The target is a bacterial DUF4258 domain-containing protein.

Target sequence: MAEQKELNRVKLIISEDTRHLMEKRHILDEDIQRVINYAEATGSKLLIRHTGHYLAYHRPVSVTYWVEYLPRDDGFMVYNTYSHRMEINEEVKE

Starting nanobody sequence: QVQLAETGGGLVQPGGARTLSCAASESNFKDLILGWYRQAPGKPRELVAEIDLNGGTKYGDSLKGRFTISRDNAANTVNLQMNNLAPEDTALYYCNAIRPNARSARDYWGQGTQVTVSS

Backbone model:
Amino acid sequence: MAEQKELNRVKLIISEDTRHLMEKRHILDEDIQRVINYAEATGSKLLIRHTGHYLAYHRPVSVTYWVEYLPRDDGFMVYNTYSHRMEINEEVKE
Amino acid sequence: QVQLAETGGGLVQPGGARTLSCAASESNFKDLILGWYRQAPGKPRELVAEIDLNGGTKYGDSLKGRFTISRDNAANTVNLQMNNLAPEDTALYYCNAIRPNARSARDYWGQGTQVTVSS
């Protein structure tokens, strides 16, 4: 599929510990690739000041996925990931 | 520009220990993510250890708790303590630094120091 071809451009570097976390949380490589692809294409990502890692999220359908990552020479290092179904209201103002 | 210089490599007997040190020429050393990678002949470069700005660490899958990364922000150094070394640990060990940036991150690499484990 065209989507899978685009996701294959996002190579993931995932340690065994992070892989186990993904299995426990039912998060697939594709879920992470969608977040990183979106974040890198749009610049919609945050810098976590005290670690130096990026944090990004994306809600492709009904689940919001969060990924803590960094780009590296040959892929994207994944440090943490989690998901939820709550909607993030980005237009809320005080 | 970050310049990195590794020291501490050499020949080690199986079961031995060694500390690698990496000195950085950088005024904002505390703002770097620091790490050690290694590359054995014919193999891809792999993560050994990484330490973030807050001292959080991440280790490569194959190390079995034998290696410890630490940083000394006052001395501008990052160190790798290697214990119970085995022939499979023979590799060129590279110091790595990443300068975090809101839009991109950039890797800096040392020239590497050779660790050879043989009897």

Every structure and outcome here is a model's prediction, not an experimental result.

The first step is A105V, in the nanobody's CDR3. Ala105 rests against the target's Pro71, and its backbone hydrogen-bonds to the target's Tyr54. In simulations of the complex, the variant is predicted to bind more favorably than the starting design and becomes the baseline, the design to beat. Valine loses the hydrogen bond but touches both Tyr54 and Pro71, so the gain probably comes from covering more of their rings.

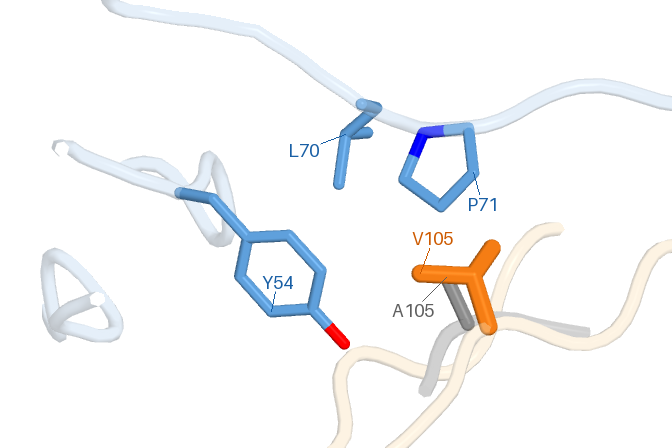
A105V beside target Tyr54, Leu70 and Pro71, with the old side chain gray, the new one orange and target residues blue. Dashes in these pictures mark polar contacts in a single prediction; the text follows the consensus of the predictions, so the two can differ.

Next come P100G and R103Q, both in CDR3. Pro100 sits against the target's Gly52, while Arg103 only grazes its Lys45 and Tyr54. Relative to the baseline, the pair is expected to bind far worse, and it is dropped. The model cannot place this variant reliably. Swapping rigid proline for glycine may loosen the loop, though the two mutations cannot be separated.

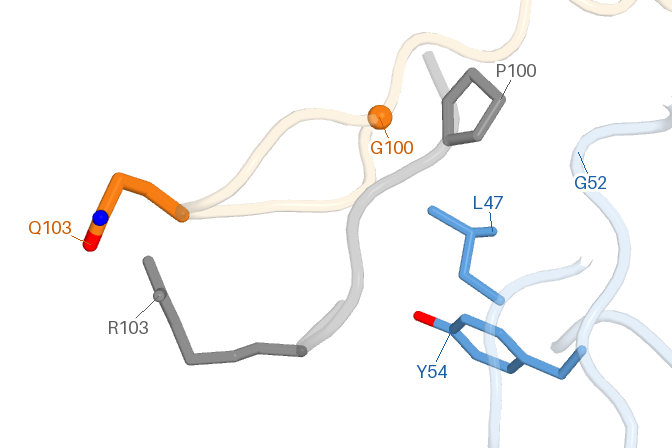
P100G and R103Q laid onto the baseline's pose, near target Leu47, Gly52 and Tyr54.

The third step combines I33S in CDR1 with E50F in CDR2. Ile33 touches target Gly52, and Glu50 forms a salt bridge with target Arg72 and a hydrogen bond with target Tyr79. Per the model, the pair probably impairs recognition severely, so the baseline stays. No trustworthy complex emerges. Phenylalanine cannot replace glutamate's polar bonds and serine offers less surface than isoleucine, so either could be responsible.

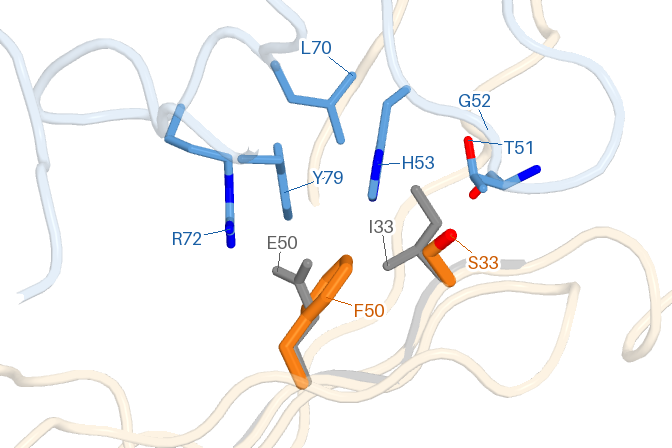
E50F and I33S laid onto the baseline's pose, near target Gly52, Arg72 and Tyr79.

N96R changes a CDR3 asparagine that hydrogen-bonds to the target's Arg72. In simulations, the variant is predicted to bind less favorably than the baseline and is set aside. Arg96 gains a salt bridge with target Asp73, but it also presses a positive charge against Arg72, which loses its hydrogen bond to the nanobody's Tyr37. The repulsion likely outweighs the new bridge.

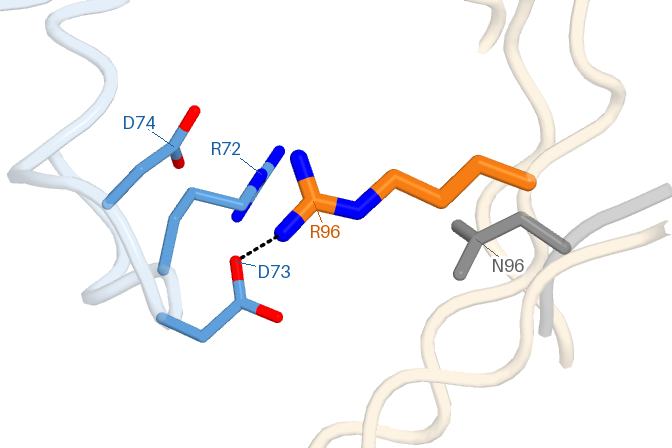
N96R beside target Arg72, Asp73 and Asp74.

Two CDR2 mutations follow, N54S and K58Y. Asn54 touches target His50 and shares a backbone hydrogen bond with it. Lys58 hydrogen-bonds to the target's Ser15 and lies against its Met77 and Tyr79. Relative to the baseline, the pair is predicted to bind better, and both are kept.

Tyr58 meets target His53 and Tyr79, while Ser54 makes only faint contact. In the nanobody's framework, Arg45 gains a salt bridge with target Asp74, Leu47 reaches target Ile13 and Ser15, and Asp61 lets go of target Ser15 and Glu16. An aromatic ring among other rings is a plausible benefit, but neither mutation is tested alone.

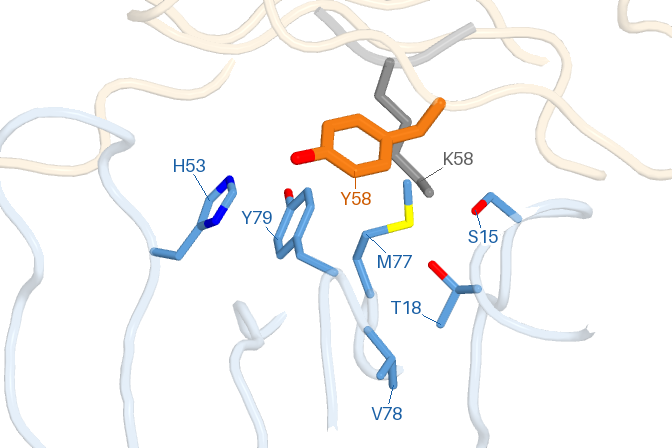
K58Y among target Ser15, His53, Met77 and Tyr79.

L53I alters a CDR2 leucine that leans on the target's Thr51. Per the model, it probably leaves recognition about the same, and leucine stays. Isoleucine keeps the Thr51 contact and adds neighboring His50, suggesting that either hydrophobic shape serves here.

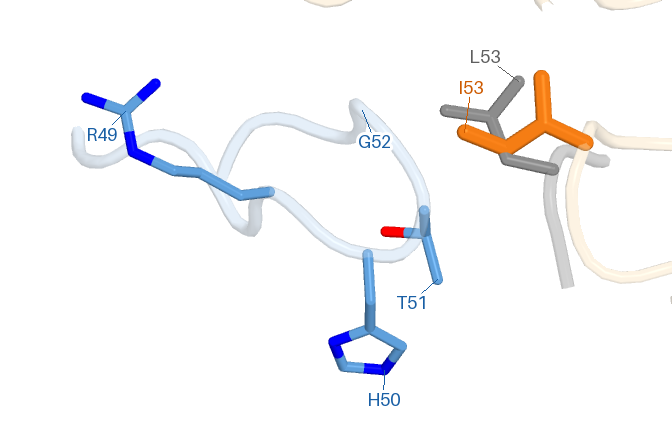
L53I beside target His50, Thr51 and Gly52.

The next step pairs S54N with Y58V. Ser54 skims the target's His50 and Thr51, and Tyr58 lies against its His53 and Tyr79. The simulated variant is predicted to bind far less favorably than the baseline and is discarded. Asn54 regains its backbone bond to His50, but Val58 reaches only Tyr79, and the contacts recently gained by the nanobody's Arg45 and Leu47 disappear. Since earlier baselines carry Asn54, losing the large ring at 58 is the likelier cause.

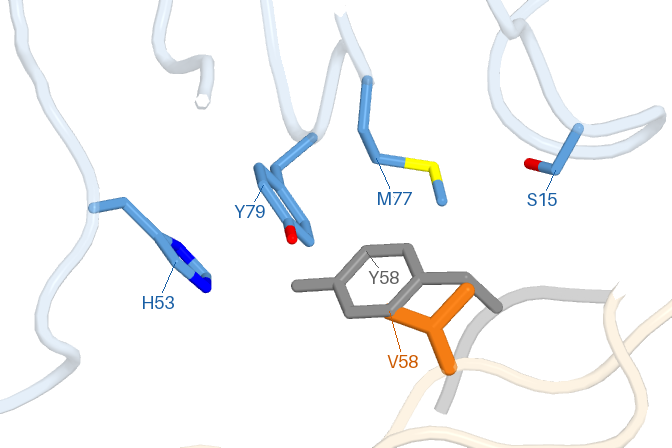
Y58V among target Ser15, His53, Met77 and Tyr79.

L53I now returns alongside D107W in CDR3. Leu53 touches target Thr51, while Asp107 forms a salt bridge with target Arg72 and hydrogen-bonds to the backbone of target Asp73. Relative to the baseline, predicted binding is far worse, and neither is kept. Trp107 lies against target Pro71 and Arg72 without those polar bonds, and the same framework contacts are lost. Because L53I alone changes little, suspicion falls on tryptophan, whose bulk may shift the nanobody.

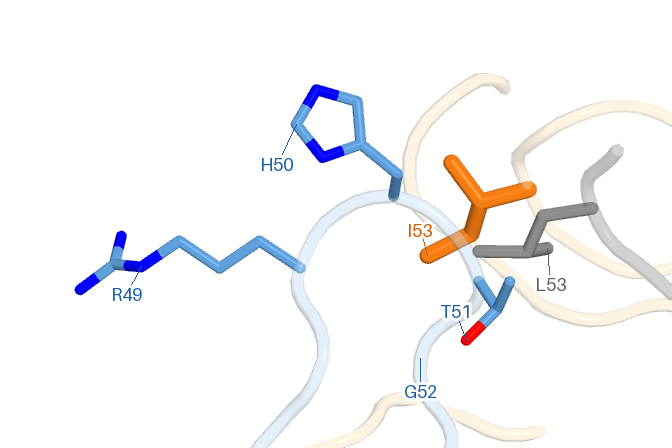
L53I, made together with D107W, beside target His50 and Thr51.

Then come L53S and I98R. Leu53 still rests on target Thr51, and Ile98, in CDR3, rests on target Arg72. Per the model, the pair probably impairs recognition greatly, and the baseline holds. Ser53 keeps its Thr51 contact. Arg98 hydrogen-bonds to the backbone of target Pro71 but brings positive charge close to Arg72. That echoes N96R and suggests repulsion, although serine may contribute.

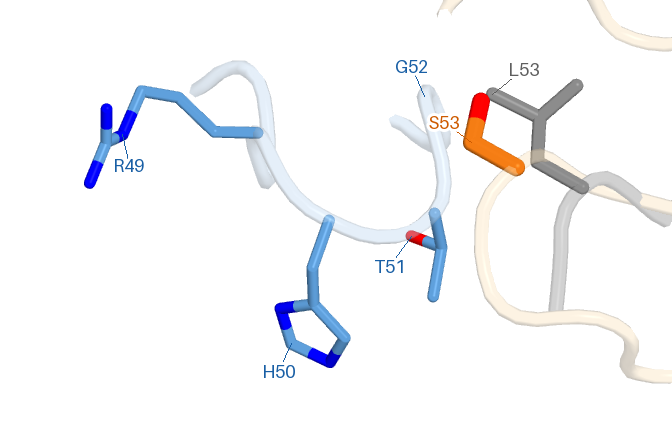
L53S beside target His50, Thr51 and Gly52.

D107S replaces the aspartate that bridges to target Arg72 while sitting near the negative charge of target Asp73. In simulations, the variant is predicted to bind about as favorably as the baseline, which keeps Asp107. Serine gives up the bridge and hardly reaches Asp73. Perhaps lost attraction and relieved repulsion cancel out, which would also point to size as tryptophan's problem.

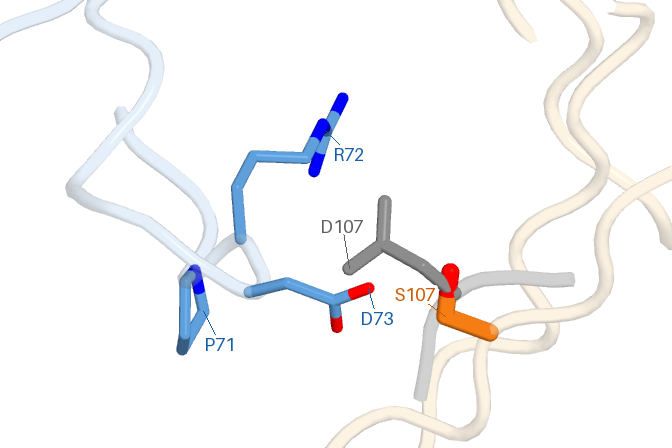
D107S beside target Pro71, Arg72 and Asp73.

I98V and N101L arrive together in CDR3. Ile98 contacts target Arg72, and Asn101 only brushes the target's Leu47 and Arg49. Relative to the baseline, the pair is expected to bind better, and both are carried forward. Val98 preserves the Arg72 contact, while Leu101 settles against target Leu47 and Arg49. Leucine plausibly suits another leucine and the hydrocarbon stretch of an arginine, though the credit belongs to the pair.

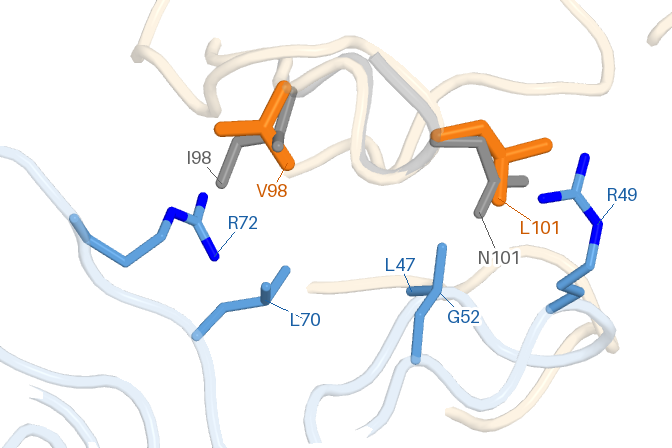
N101L and I98V near target Leu47, Arg49 and Arg72.

The following step makes Y59D in CDR2 and L101I. Tyr59 shares a backbone hydrogen bond with target Glu16, and Leu101 touches target Leu47 and Arg49. Per the model, the pair probably impairs recognition, and it is dropped. Asp59 finds no stable contact, and Ile101 loses Arg49. A new negative charge near Glu16, isoleucine's different branching, or both could be to blame.

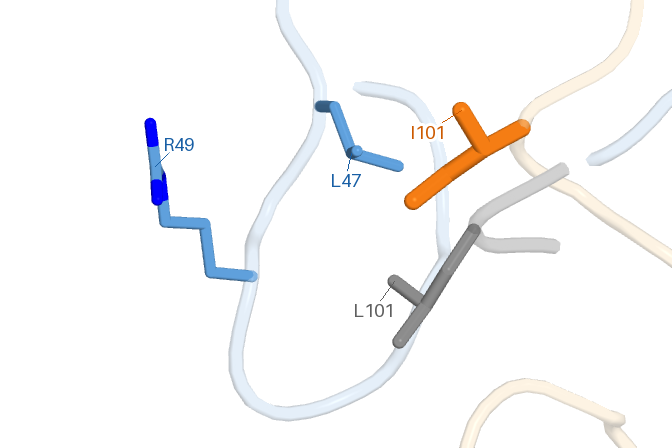
L101I beside target Leu47 and Arg49.

S54I and V98A come next. In this baseline, Ser54 bonds backbone to backbone with target His50, and Val98 touches target Arg72. The variant's computed binding is far less favorable than the baseline's, and it is rejected. Its position on the target is too uncertain to read contacts from. Isoleucine might crowd the His50 loop, or alanine might be too short to support Arg72.

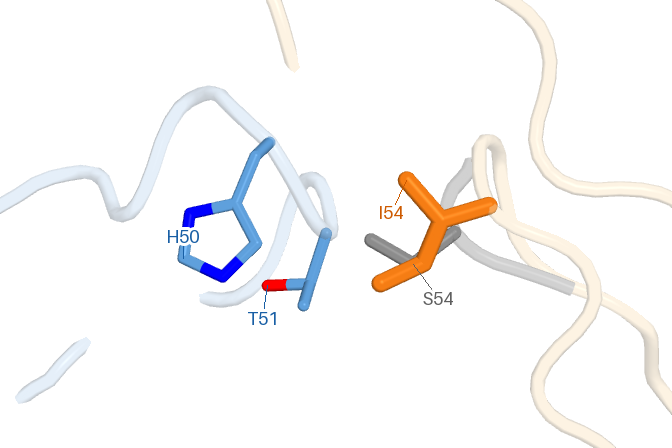
S54I laid onto the baseline's pose, beside target His50 and Thr51.

D107E lengthens the acidic side chain that contacts target Arg72 and Asp73. Relative to the baseline, predicted binding is about the same, so aspartate stays. Glu107 touches both residues and keeps the bond to Asp73's backbone, but forms no salt bridge. As with serine, that bridge appears dispensable.

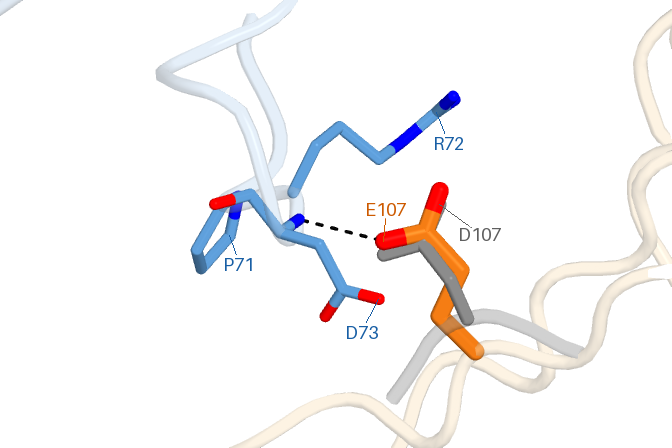
D107E beside target Pro71, Arg72 and Asp73.

Another step joins Y59A with P100V. Tyr59 has its backbone bond to target Glu16, and Pro100 sits on target Gly52. Per the model, the pair probably impairs recognition severely, and neither is adopted. Ala59 loses the bond, Val100 moves to target Tyr54 and Leu70, and the nanobody's Arg45 and Leu47 lose contacts. Tyrosine and proline may each help hold the backbone in place, but their effects are not separated.

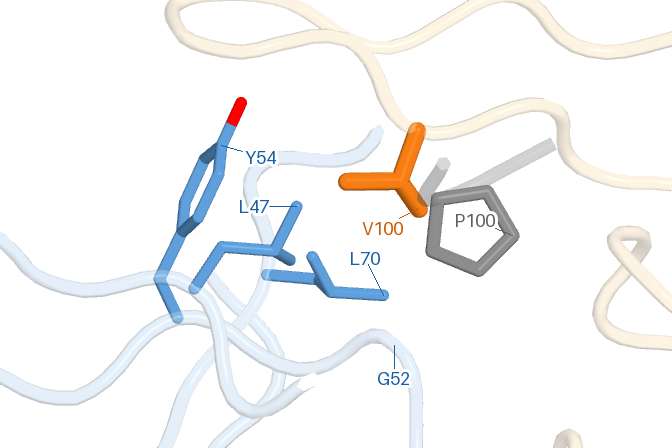
P100V among target Leu47, Gly52, Tyr54 and Leu70.

S54G removes the side chain of the serine whose backbone bonds to target His50. In simulations, the variant is predicted to bind about as favorably as the baseline, and serine stays. Glycine makes the same bond, which suggests that the backbone does the work here.

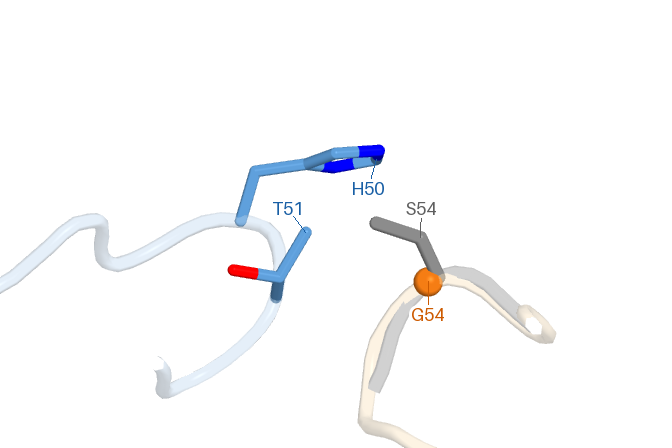
S54G beside target His50 and Thr51.

The best design carries N54S, K58Y, I98V, N101L and A105V, and is predicted to bind far better than the starting nanobody.

Final sequence: QVQLAETGGGLVQPGGARTLSCAASESNFKDLILGWYRQAPGKPRELVAEIDLSGGTYYGDSLKGRFTISRDNAANTVNLQMNNLAPEDTALYYCNAVRPLARSVRDYWGQGTQVTVSS

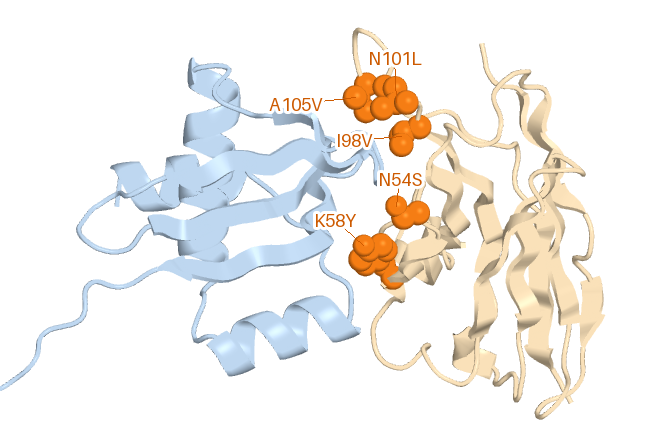
The final complex, with the target pale blue, the nanobody pale orange and the side chains that differ from the start as orange spheres.

The predictions favor a binder that surrounds the target's Arg72 with an acid at 50, a neutral hydrogen-bonding residue at 96 and a branched hydrophobic residue at 98. They also favor valine over alanine at 105. On the evidence of paired mutations, they prefer an aromatic ring at 58, against target Tyr79, and leucine at 101, against target Leu47 and Arg49. CDR2 holds the target's His50 and Thr51 through backbone bonds, with leucine or isoleucine accepted at 53 and serine or glycine at 54. The framework contributes too, through Arg45 and Leu47.

The changes to avoid are positive charge beside the target's Arg72 and, probably, bulk at binder position 107, where aspartate, glutamate and serine fare alike. The nanobody's Ile33, Glu50, Tyr59 and Pro100 are safest left alone: each is changed only in a pair, but every such pair is predicted to bind worse.